Designing a minibinder against the acid stress chaperone HdeB

A tryptophan stands out in this site, set in a largely hydrophobic helix that leads into an acidic loop. It belongs to our target, the acid stress chaperone HdeB from unclassified Alphaproteobacteria. All structures and binding effects here are computed predictions, not experimental findings.

Target sequence: MLWRRMILGALATPLMTVGSAFAQIVDMRTVTCNDFIGFKRESAFAIIMWLDAYYQDEDDPPIIDFEKIRKKAARLTVYCNQNPTHSLTTGAERIMAGK

Starting binder: MEEFKRAVEEIKAQAQKLVEEAKKNGPTLGLILNYGVLMYYLYELLQQAKALQSPEKEETVKYVMDALQDMYVDLRKMVRAQKKQ

Folding the sequences together gives this model.
């Protein structure tokens, strides 16, 4: 028997909580590489998706490639470990705007 | 399977709410980031379905991923519109 809280809705509750935390980020330029390293994986992924869309060329197809996103997240993580005092957007420009 | 479908449907429902809110009130950076978190959870469910070697679960997740990708096109237009000269 499951006593547990088989509350599938409980999994969604953390999503709402994260949304509240994100509501205060008005400008991505205020996020440092050190901040990024400390983010949970889902938050880091969301940020990479936004940065990918922000730097994407108009001619690029509007397709979400999750494996590509994962690779960009890994590359940005390496950059940020090496440059914790840099702004995240500086790292993103190197990883995403260059190609 | 019932729990898997439920999780997938809840992610879809929350994504729909975010898109509707963005259309009504305009997108915020926080709203767009929340959508990204939902996409991450869906991606994690896809990895779980693959690890279980369950084509049925994998198809269930992919169906919703296609729907969320259509909604993401709208949000991406909003992200691009936030770029300033």
């Amino acid at each position: 028997m499951l006593w547990r809280r088989m509350i599938l809705g409980a999994l969604a509750t953390p999503l709402m909580t994260v949304g509240s935390a994100f509501a205060q980020i008005v400008d991505m330029r205020t996020v440092t590489c050190n901040d990024f390293i400390g983010f949970k994986r889902e938050s880091a992924f969301a940020i990479i998706m936004w940065l990918d869309a922000y730097y994407q060329d108009e001619d690029d197809p509007p397709i979400i490639d999750f494996e590509k996103i994962r690779k960009k997240a890994a590359r940005l993580t390496v950059y940020c470990n090496q440059n914790p005092t840099h702004s995240l957007t500086t790292g993103a420009e190197r990883i995403m705007a260059g190609k | 399977m019932e729990e898997f479908k439920r999780a997938v449907e809840e992610i879809k429902a929350q994504a729909q709410k975010l898109v509707e809110e963005a259309k009504k009130n305009g997108p915020t950076l926080g709203l767009i980031l929340n959508y990204g978190v939902l996409m991450y959870y869906l991606y994690e469910l896809l990895q779980q379905a693959k690890a279980l070697q369950s084509p049925e679960k994998e198809e269930t997740v992919k169906y919703v991923m296609d729907a969320l990708q259509d909604m993401y096109v709208d949000l991406r237009k909003m992200v691009r519109a936030q770029k300033k000269q």

The binder has 85 residues and three helices. Its second helix lies against the target's Phe22, Phe45 and Trp50, while its third follows the target from Ala53 to Phe66. Each trial modifies the running best, initially this design.

In trial 1, with methionines in place of Leu29 and Tyr40 and asparagine in place of Tyr43, predicted binding holds about steady. The methionines keep most of the old contacts. Asn43 retains the target's Phe66 but gives up Arg70 and a hydrogen bond to Glu67, suggesting those two are dispensable.

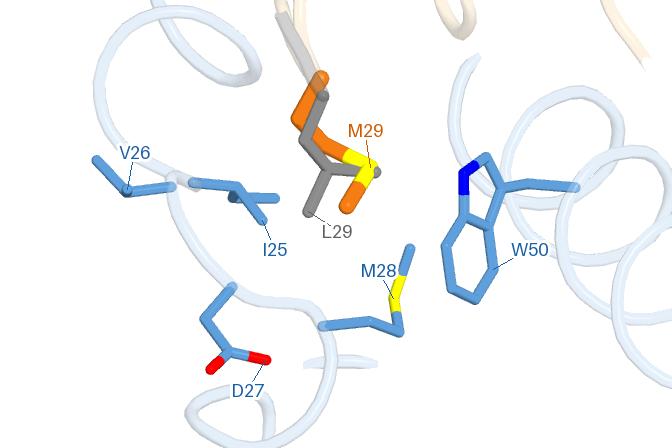
Methionine (orange) in place of Leu29 (gray), with target Ile25, Met28 and Trp50 (blue). Throughout, dashed lines are the polar contacts of just the one model drawn; only those that persist from model to model count as bonds in the text.

Should trial 2's isoleucine in place of Gly36, methionine in place of Tyr43 and tyrosine in place of Lys83 be adopted, the predicted hold is about equally tight. Ile36 fills space against the target's Phe45, Ala46, Met49 and Trp50, but the pose shifts and Tyr83 loses a hydrogen bond to the target's Tyr54 backbone. Gains and losses may cancel.

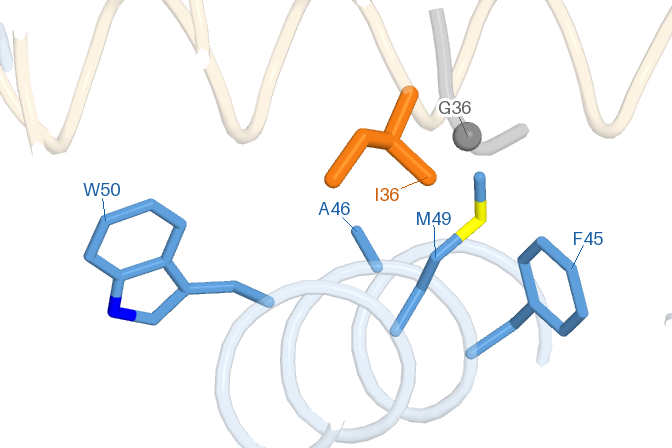
Isoleucine in place of Gly36, with target Phe45, Met49 and Trp50.

Trial 3, aspartate in place of Glu3, alanine in place of Val37 and phenylalanine in place of Tyr72, leaves the modelled hold far looser. Phe72 reaches more of the target, but the binder shifts and the small Ala37 loses the target's Val18 and Phe22, plausibly the costlier change.

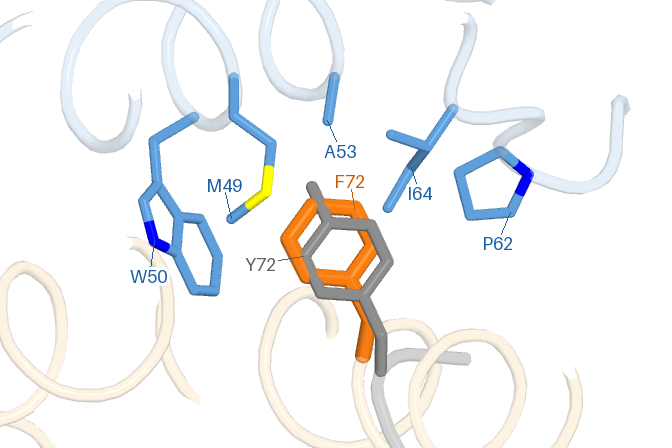
Phenylalanine in place of Tyr72, with target Met49, Trp50 and Ile64.

With alanines in place of Glu10 and Arg80 and aspartate in place of Asn34, trial 4 shows little change in computed binding. Hydrogen bonds to the target backbone at Gly19 and Gln56 disappear, so neither seems essential.

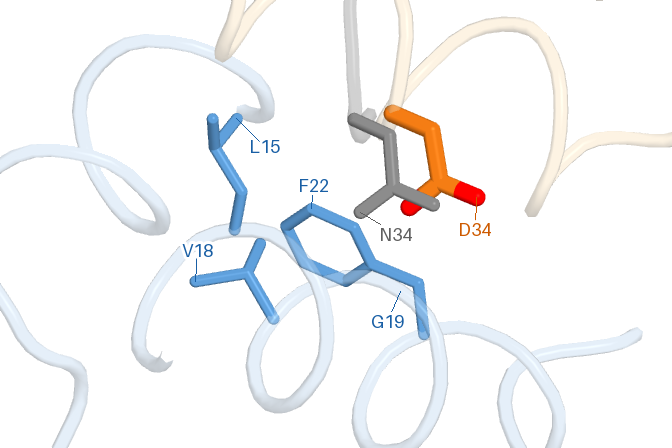
Aspartate in place of Asn34, with target Val18, Gly19 and Phe22.

Should we adopt trial 5's lysine in place of Arg6, glutamate in place of Gln14 and phenylalanine in place of Tyr40, the expected hold is much the same. The first two hardly engage the target. Phe40 keeps the target's Arg41, Glu42 and Phe45, so the hydroxyl appears unnecessary.

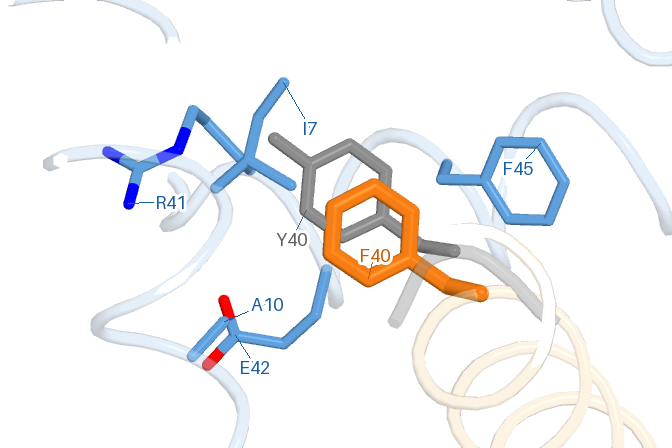
Phenylalanine in place of Tyr40, with target Arg41, Glu42 and Phe45.

Trial 6, glutamate in place of Arg6, phenylalanine in place of Leu33 and threonine in place of Asn34, leaves the predicted hold looser. Glu6 gains a salt bridge to the target's Arg4, but Thr34 loses the backbone hydrogen bond and Phe33 trades the target's Phe22 for Trp50. A rigid ring may fit here less well than leucine.

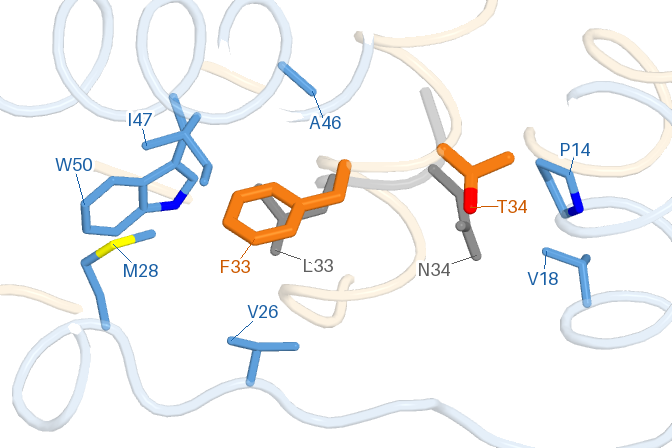
Phenylalanine and threonine in place of Leu33 and Asn34, with target Val18, Met28 and Trp50.

In trial 7, with phenylalanine in place of Tyr40, arginine in place of Tyr43 and isoleucine in place of Arg76, predicted binding improves. Arg43 lies against the target's Phe45 and Phe66, and Ile76 exchanges hydrogen bonds to the loop for nonpolar contact with the target's Trp50 and Ala53. In the shifted pose, binder Glu44 forms a salt bridge with target Arg41. No replacement can be credited alone, and all three enter the running best.

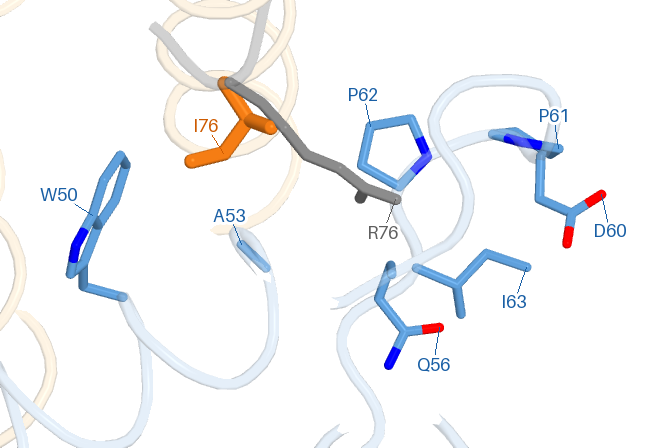
Isoleucine in place of Arg76, with target Trp50, Ala53 and Pro62.

Should trial 8's aspartate in place of Asn34, arginine in place of Ile76 and tryptophan in place of Gln82 be adopted, the target is predicted to be held far more tightly. Where glutamine had no lasting contact, Trp82 meets the target's Trp50 and Tyr54. The restored Arg76 hydrogen-bonds to the target's Gln56 and Asp60 backbone, while Asp34 only grazes the surface. Aromatic packing and loop bonds probably share the credit. All three are carried forward.

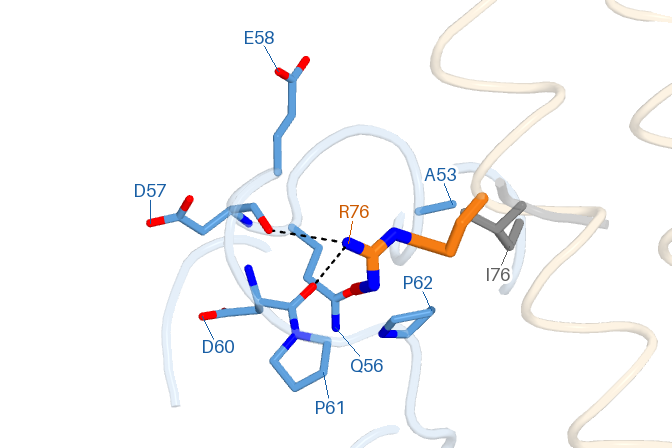
Arginine in place of Ile76, with target Gln56, Asp60 and Pro62.

Trial 9, leucine in place of Val37 and isoleucines in place of Tyr72 and Trp82, leaves the modelled hold looser than in the new running best. Ile72 keeps only the target's Ile64, losing hydrogen bonds to Asp52 and Gln56. Ile82 lets go of target Tyr54, and Leu37 of target Phe22. Any of these losses could matter.

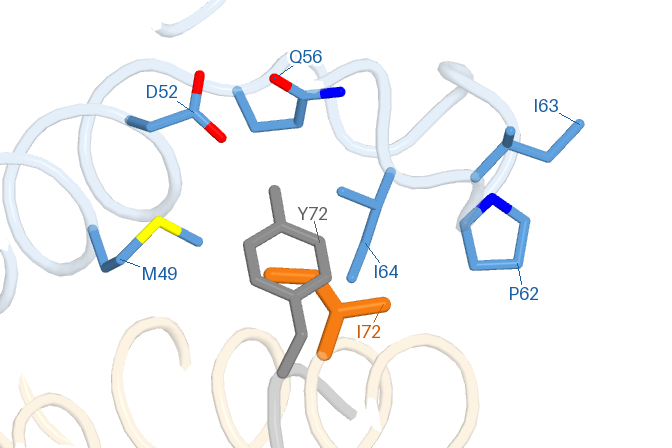
Isoleucine in place of Tyr72, with target Asp52, Gln56 and Ile64.

With tryptophans in place of Met1 and Glu3 and methionine in place of Gln48, computed binding weakens sharply in trial 10. Only the binder's new Trp3 makes steady contact, with the target's Arg4. Binder Leu33 slips from target Trp50, but the contacts do not readily explain so large a drop.

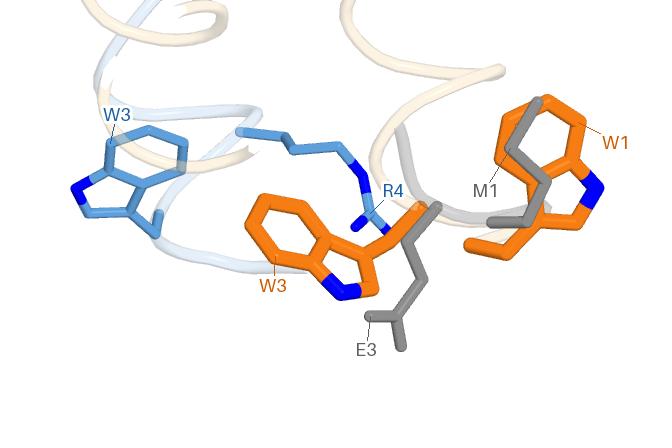
Tryptophans in place of Met1 and Glu3, with target Trp3 and Arg4, the old binder overlaid on the new pose.

Should we adopt trial 11's threonine in place of Glu3, methionine in place of Gln69 and arginine in place of Leu75, the expected hold is far weaker. Arg75 gains a salt bridge to the target's Asp52, but Met69 cannot reproduce glutamine's hydrogen bonds to the target backbone at Pro62 and Ile64. That loss, with reduced packing around target Phe66, may outweigh the charge pair.

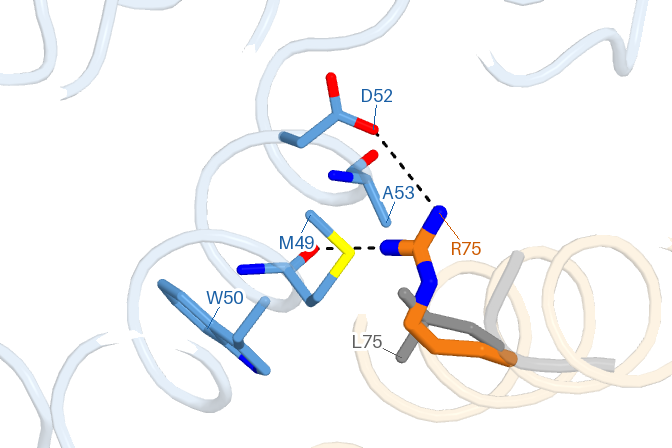
Arginine in place of Leu75, with target Met49, Asp52 and Ala53.

Trial 12, lysine in place of Arg6 and glutamates in place of Ser54 and Arg76, leaves the predicted hold far looser. Of these, only position 76 touches the target; its hydrogen bonds vanish and the pose moves. Since isoleucine was tolerated there, repulsion from the target's Asp57, Glu58 and Asp60 is a likelier cause than lost bonds alone.

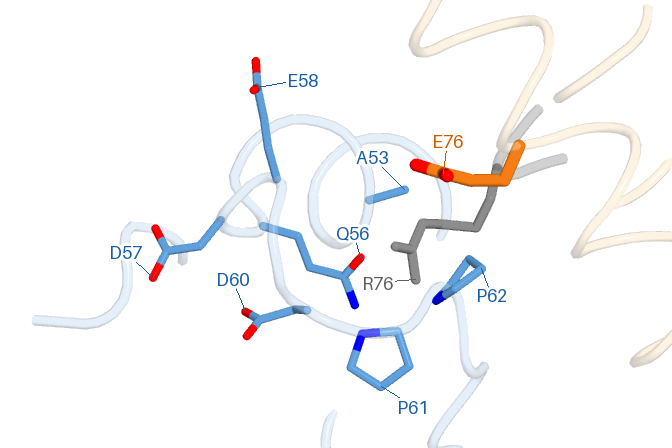
Glutamate in place of Arg76, with target Asp57, Glu58 and Asp60.

In trial 13, with aspartate in place of Met1, threonine in place of Asp34 and alanine in place of Val37, modelled binding weakens greatly. Thr34 and Ala37 both reach the target's Val18, but position 37 loses target Phe22. Binder Leu46 and Leu68 also leave target Phe66, suggesting a disturbance across the interface.

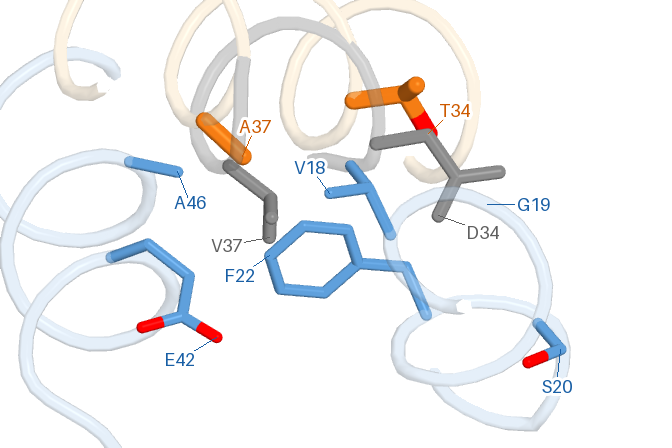
Alanine and threonine in place of Val37 and Asp34, with target Val18, Phe22 and Glu42.

Should trial 14's phenylalanine in place of Leu33, glutamate in place of Asp34 and threonine in place of Val73 be adopted, the predicted hold is weaker. Phe33 trades the target's Ala46 for Ile25, and binder Val37 loses target Phe22, perhaps displaced by the ring. The more polar Thr73 merely brushes target Pro62.

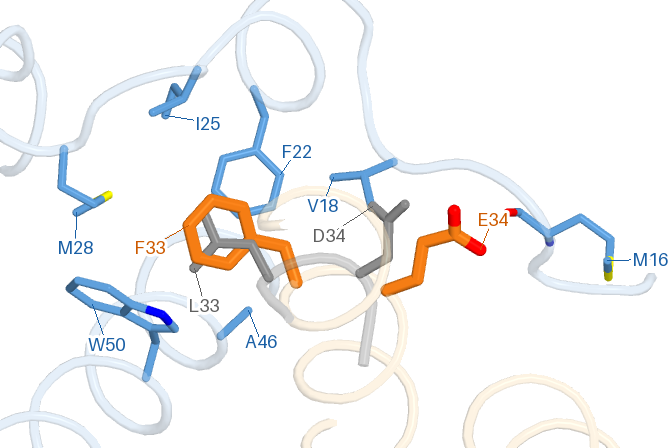
Phenylalanine and glutamate in place of Leu33 and Asp34, with target Phe22, Ile25 and Trp50.

Trial 15, tryptophan in place of Phe4, serine in place of Asp34 and leucine in place of Tyr72, leaves the computed hold looser. Trp4 finds the target's Trp3, but Leu72, like isoleucine earlier, retains only target Ile64. Aliphatic side chains seem a poor substitute for tyrosine's reach and hydroxyl.

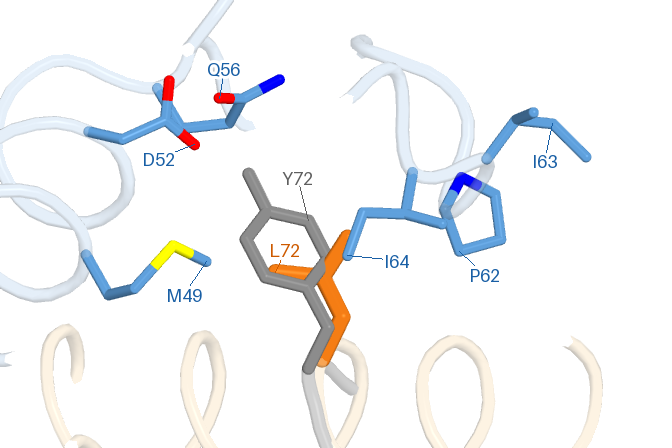
Leucine in place of Tyr72, with target Asp52, Gln56 and Ile64.

With aspartate in place of Met1, alanine in place of Val37 and tyrosine in place of Arg43, predicted binding falls steeply in trial 16. Tyr43 regains the target's Glu67 and Arg70 but loses Phe45. Ala37 again misses target Phe22, a recurring suspect, although this replacement is never tested alone.

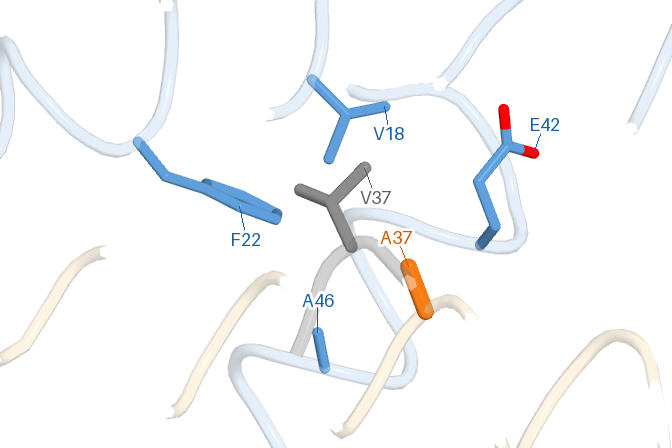
Alanine in place of Val37, with target Val18, Phe22 and Glu42.

The best design overall comes from trial 8 and is predicted to bind far better than the start, with a confidently modelled interface. It carries Asp34, Phe40, Arg43 and Trp82 as replacements, with position 76 back at arginine.

Final binder: MEEFKRAVEEIKAQAQKLVEEAKKNGPTLGLILDYGVLMFYLRELLQQAKALQSPEKEETVKYVMDALQDMYVDLRKMVRAWKKQ

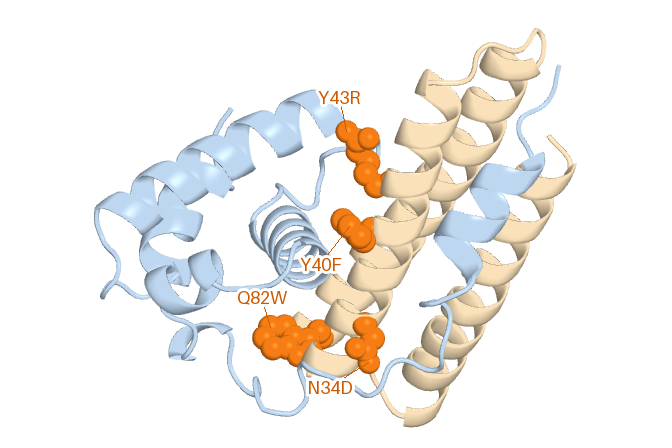
The final complex, with the target pale blue, the binder pale orange and side chains that differ from the start as orange spheres.

The predictions favor a binder that covers the target's hydrophobic helix and hydrogen-bonds to the adjoining loop, though grouped replacements make each preference an inference. On the binder's second helix, that means medium-sized aliphatic residues, Leu33 and Val37, against target Phe22, with Phe40 and Arg43 over target Phe45; positions 40 and 43 appear more forgiving. On the third helix, they favor Gln69 and Arg76 bonding to the loop backbone, Tyr72 reaching target Asp52 and Gln56, and a large aromatic at 82 against target Trp50 and Tyr54. They disfavor alanine at 37, phenylalanine at 33, methionine at 69, aliphatic residues at 72 and a negative charge at 76.